Scientist: The target is a viral protein, Bacterial Ig-like domain-containing protein, possibly just one domain: MAKRFATLSSPPAVRARLQAALFHSREQRLARQGSSVAVPVISSATPTGGDVDVVGTSVSGALIIVYVDGTESARARADAAGNWTTTVTGLASGTYNFTATATSYGMTSAATAAEGVVIA

The starting nanobody, numbered sequentially, is: QVQLQESGGGLVEAGGSLRLSCLGSGLADDINSVGWFRQAPGKEREFVASINIFSGRTNYADSVKGRFTISRDNAKNTVYLQMSSLKPEDTAVYYCAGRGWDGRYVWGQGTQVTVSS

All structures and binding effects here are computed predictions, not measurements.

What happens with the binder changes N to I at position 52 and R to K at position 99?

Colleague: The design ranks far lower than the start, which remains the incumbent. N52 in CDR2 hydrogen-bonds to target S73 and T89, while R99 in CDR3 forms a salt bridge with target D51. Isoleucine's side chain cannot hydrogen-bond and lysine has less reach, but no reliable pose emerges to show which matters.

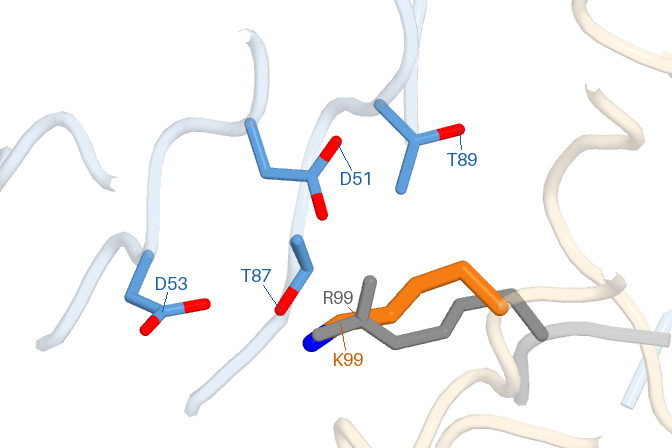
R to K at position 99, with the old side chain gray, the new orange, and target D51, D53, T87 and T89 blue. These views use one predicted model apiece and draw its polar contacts as dashes; the text goes by what most predictions agree on, which may be fewer bonds.

Scientist: How about S to R at position 55 and G to K at position 103?

Colleague: That scores far below the incumbent. S55 in CDR2 pairs backbone to backbone with target E72, and G103 in CDR3 grazes target T87. Long, charged replacements may crowd these spots, though their placement is uncertain.

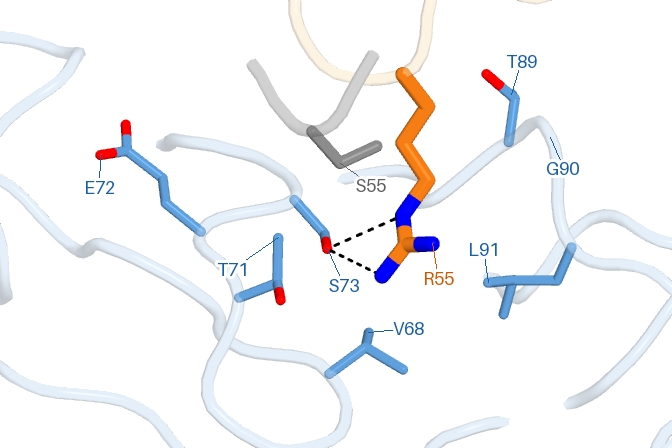
S to R at position 55, near target T71, E72 and S73.

Scientist: And V to M at position 34, S to G at position 55 and W to F at position 101?

Colleague: Together they are computed to be strongly unfavorable, with no dependable pose. W101 in CDR3 lies against target L63, R75 and A76, a patch phenylalanine may cover less fully. Glycine could loosen CDR2, and V34, lacking steady target contact, could matter indirectly.

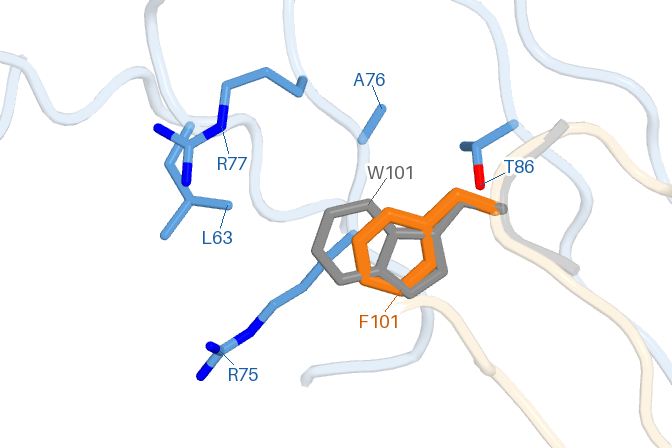
W to F at position 101, near target L63, R75 and A76.

Scientist: What of S to V at position 33, F to W at position 54 and W to Q at position 101?

Colleague: This design ranks lower. V33 still meets target T89, and W54 still covers target E72 through R75. Q101 hydrogen-bonds to the target backbone at R77 and T85 but gives up L63 and R75. Binder N32 and N52 also lose hydrogen bonds, and these losses may outweigh binder D29's new salt bridge with target R77.

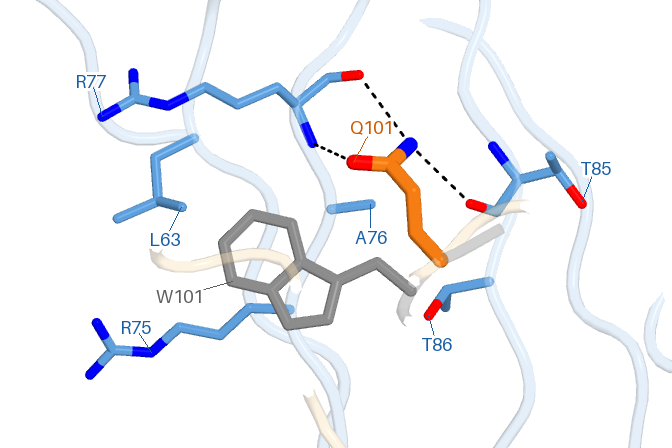
W to Q at position 101, near target A76, R77, T85 and T86.

Scientist: Suppose we take N to Q at position 32 and N to S at position 52?

Colleague: It scores far below the incumbent. N32 in CDR1 hydrogen-bonds to target T86 and the backbone of R75 and T87. Both replacements stay polar, yet the pose becomes uncertain, suggesting that length matters at one or both sites.

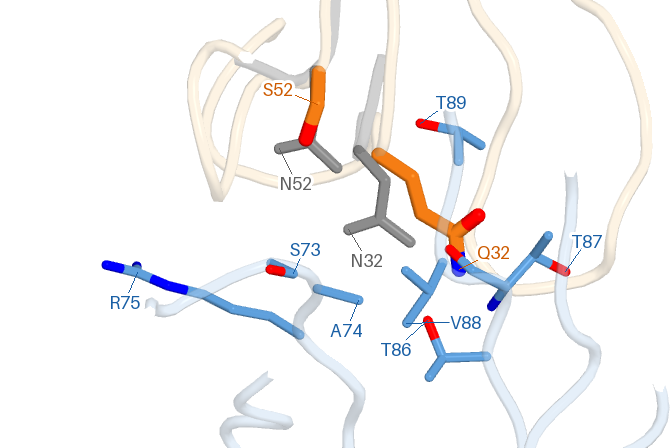
N to Q at position 32 and N to S at position 52, overlaid on the earlier pose near target S73, R75 and T87.

Scientist: What about D to Y at position 30, S to G at position 33 and R to Y at position 57?

Colleague: It ranks about level, so the incumbent stays. Y57 adds target V68 to the existing L91 contact, and binder R99 gains a salt bridge with target D53. Perhaps offsetting that, G33 nearly leaves target T89 and binder N52 loses a hydrogen bond there. Position 30 makes no lasting contact either way.

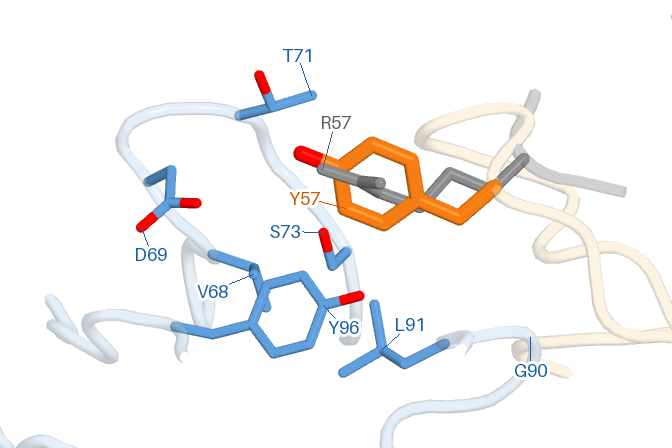
R to Y at position 57, near target V68 and L91.

Scientist: And N to E at position 32, S to T at position 55 and R to Y at position 99?

Colleague: The set is computed to be highly unfavorable, and its docking is unresolved. Glutamate cannot donate hydrogen bonds as N32 does, and tyrosine lacks the charge to pair with target D51. Either could contribute.

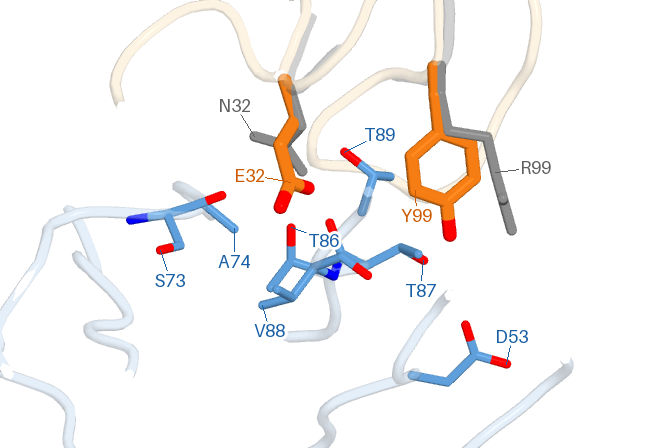
N to E at position 32 and R to Y at position 99, overlaid on the earlier pose near target D53, T86 and T87.

Scientist: How does S to T at position 55 fare with R to A at position 99?

Colleague: It ranks far lower, without a trustworthy pose. Alanine can replace neither R99's salt bridge nor its reach to target T87, and branched threonine might disturb the backbone pairing with target E72.

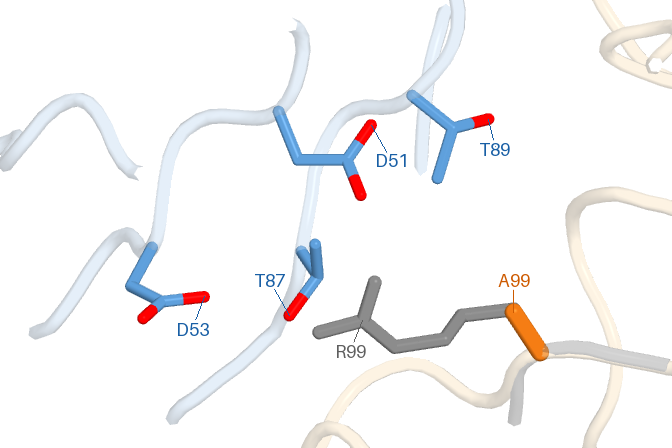
R to A at position 99, overlaid on the earlier pose near target D51 and T87.

Scientist: What about F to L at position 54, S to D at position 55 and T to N at position 58?

Colleague: That scores below the incumbent. L54 loses the ring's contact with target R75. D55 trades the backbone bond to target E72 for a hydrogen bond to S73, and its charge may repel E72. N58, like threonine, only brushes target G90.

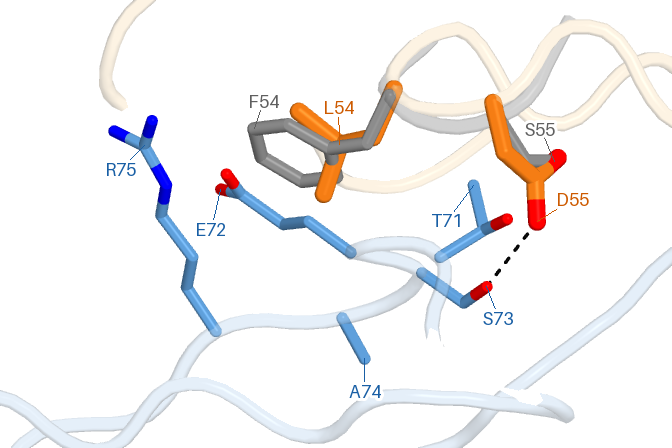
F to L at position 54 and S to D at position 55, near target E72 through R75.

Scientist: And N to S at position 32 with R to K at position 57?

Colleague: The pair ranks far lower and cannot be placed reliably. Serine may be too short for N32's hydrogen bonds, while lysine may fit target L91 differently from arginine.

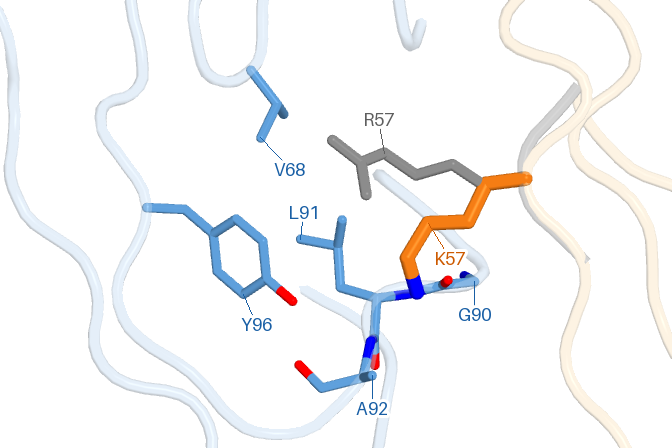
R to K at position 57, overlaid on the earlier pose near target V68 and L91.

Scientist: What of F to Y at position 54 and Y to R at position 105?

Colleague: This design ranks higher and becomes the incumbent. Y54 keeps the ring against target E72 through R75. Y105 has no steady contact, whereas R105 just reaches target D51. Charge attraction may help, although binder N52 loses a hydrogen bond to target T89 and neither change is isolated.

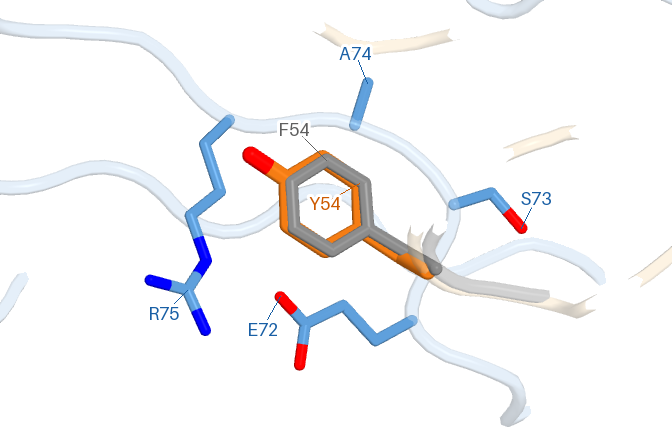
F to Y at position 54, near target E72 through R75.

Scientist: How about N to G at position 52, Y to G at position 54 and S to L at position 55?

Colleague: It scores far below the new incumbent, with no settled pose. The glycines remove the amide that bonds to target S73 and the ring covering that strand, probably stripping away much of CDR2's support.

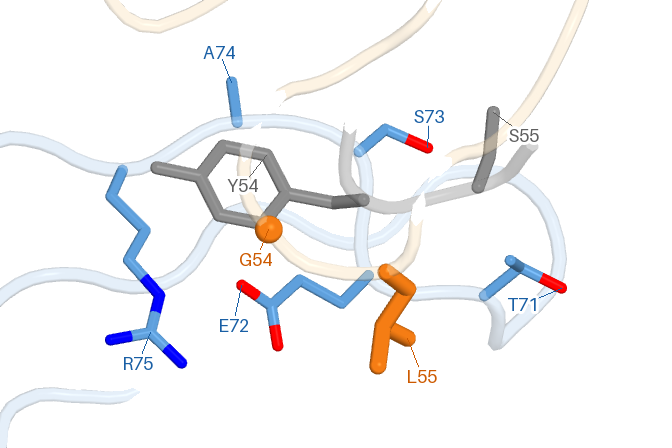
Y to G at position 54 and S to L at position 55, near target E72 through R75.

Scientist: And N to Y at position 32 with Y to F at position 54?

Colleague: They are computed to be strongly unfavorable, leaving the placement unclear. Phenylalanine fits in the starting design, so suspicion falls on Y32, probably too bulky for asparagine's place by target A74 and T86.

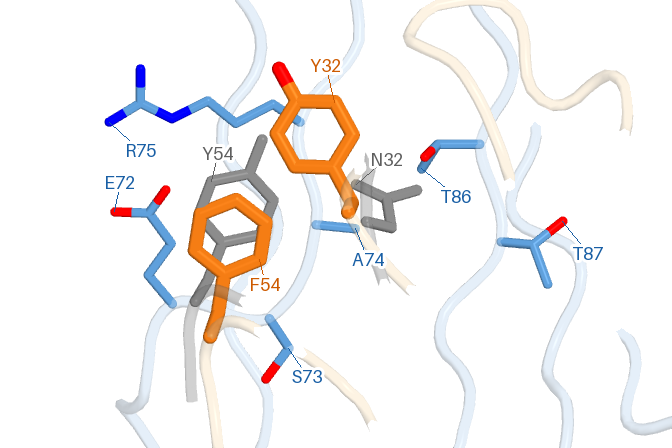
N to Y at position 32 and Y to F at position 54, near target A74, R75 and T86.

Scientist: What about S to Q at position 33, Y to F at position 54 and S to T at position 55?

Colleague: That ranks far lower, and its contacts are indeterminate. In the incumbent, S33 hydrogen-bonds to target T89, where glutamine may lack room. Threonine could also strain the pairing with target E72.

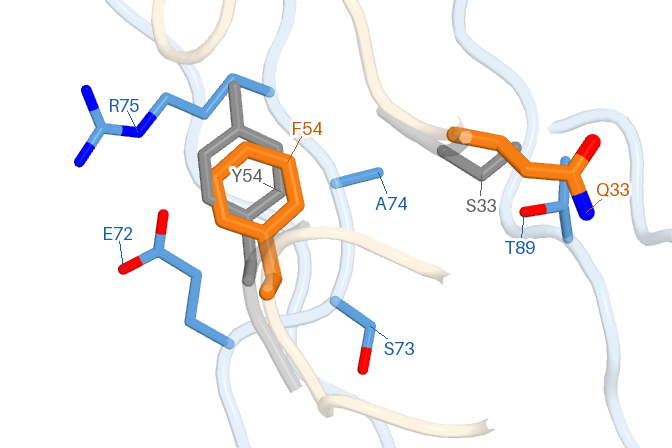
Y to F at position 54 and S to Q at position 33, near target S73 and T89.

Scientist: And G to L at position 100 with G to S at position 103?

Colleague: The pair is computed to be favorable, and both carry forward. Where glycine only grazes target T87, S103 hydrogen-bonds to its backbone and side chain. That plausibly outweighs binder N32's lost bond to T87 and reduced packing by binder N52 and R99. Position 100 still makes no steady contact, so any contribution is unexplained.

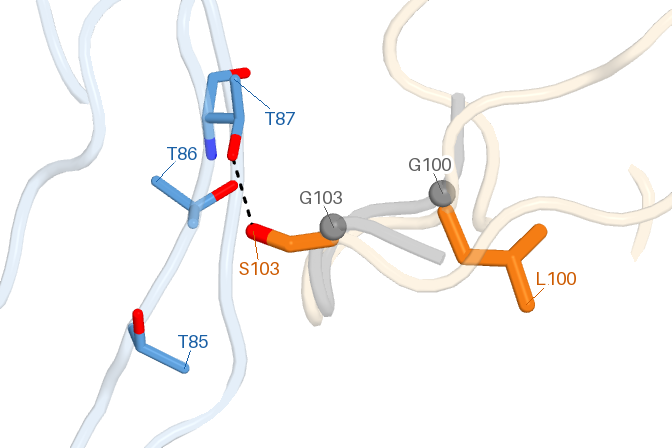
G to S at position 103 and G to L at position 100, near target T85, T86 and T87.

Scientist: What of S to G at position 33, R to Y at position 57 and D to N at position 102?

Colleague: It scores above the incumbent and replaces it. Y57 keeps target L91 and exchanges arginine's hydrogen bond to target S73 for packing against V68 and a bond to its backbone. G33 eases away from target T89, and position 102 still only skims target T85. The pose shifts: binder T58 pairs backbones with target G90, and binder N32 regains its bond to T87. The same changes at 33 and 57 came out level earlier, so the accompanying residues probably matter.

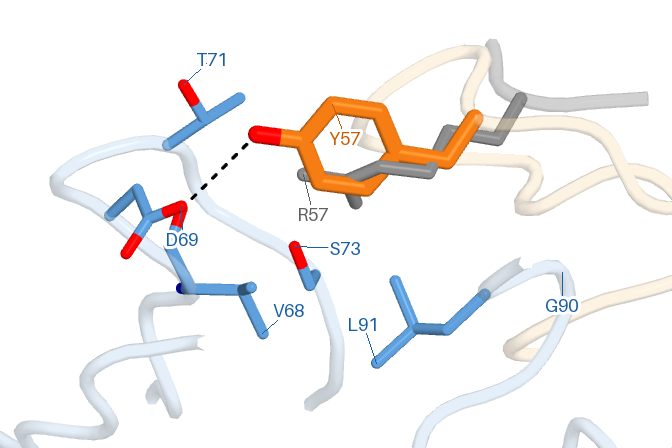
R to Y at position 57, near target V68, S73, G90 and L91.

Scientist: Which design is best overall?

Colleague: That one, which ranks far higher than the start and carries G33, Y54, Y57, L100, N102, S103 and R105: QVQLQESGGGLVEAGGSLRLSCLGSGLADDINGVGWFRQAPGKEREFVASINIYSGYTNYADSVKGRFTISRDNAKNTVYLQMSSLKPEDTAVYYCAGRLWNSRRVWGQGTQVTVSS

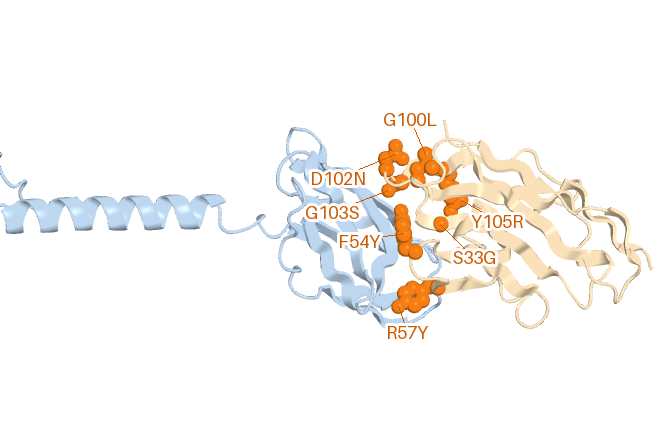
The final complex, with the target pale blue, the binder pale orange and changed side chains as orange spheres.

Scientist: What does this target want from a binder?

Colleague: The predictions favor compact polar residues that hydrogen-bond to its backbone: binder N32 to target R75 and T87, N52 to S73 and T89, and S103 to T86 and T87. Binder S55 and T58 add backbone pairing. Aromatics supply packing, with binder Y54 over target E72 through R75, Y57 on V68 and L91, and W101 on L63, R75 and A76. Binder R99 and R105 both end up in salt bridges with target D51.

The predictions disfavor designs that replace N32, N52, S55, R99 or W101, or remove the ring at 54. Since every change comes in combination, these individual preferences remain inferences.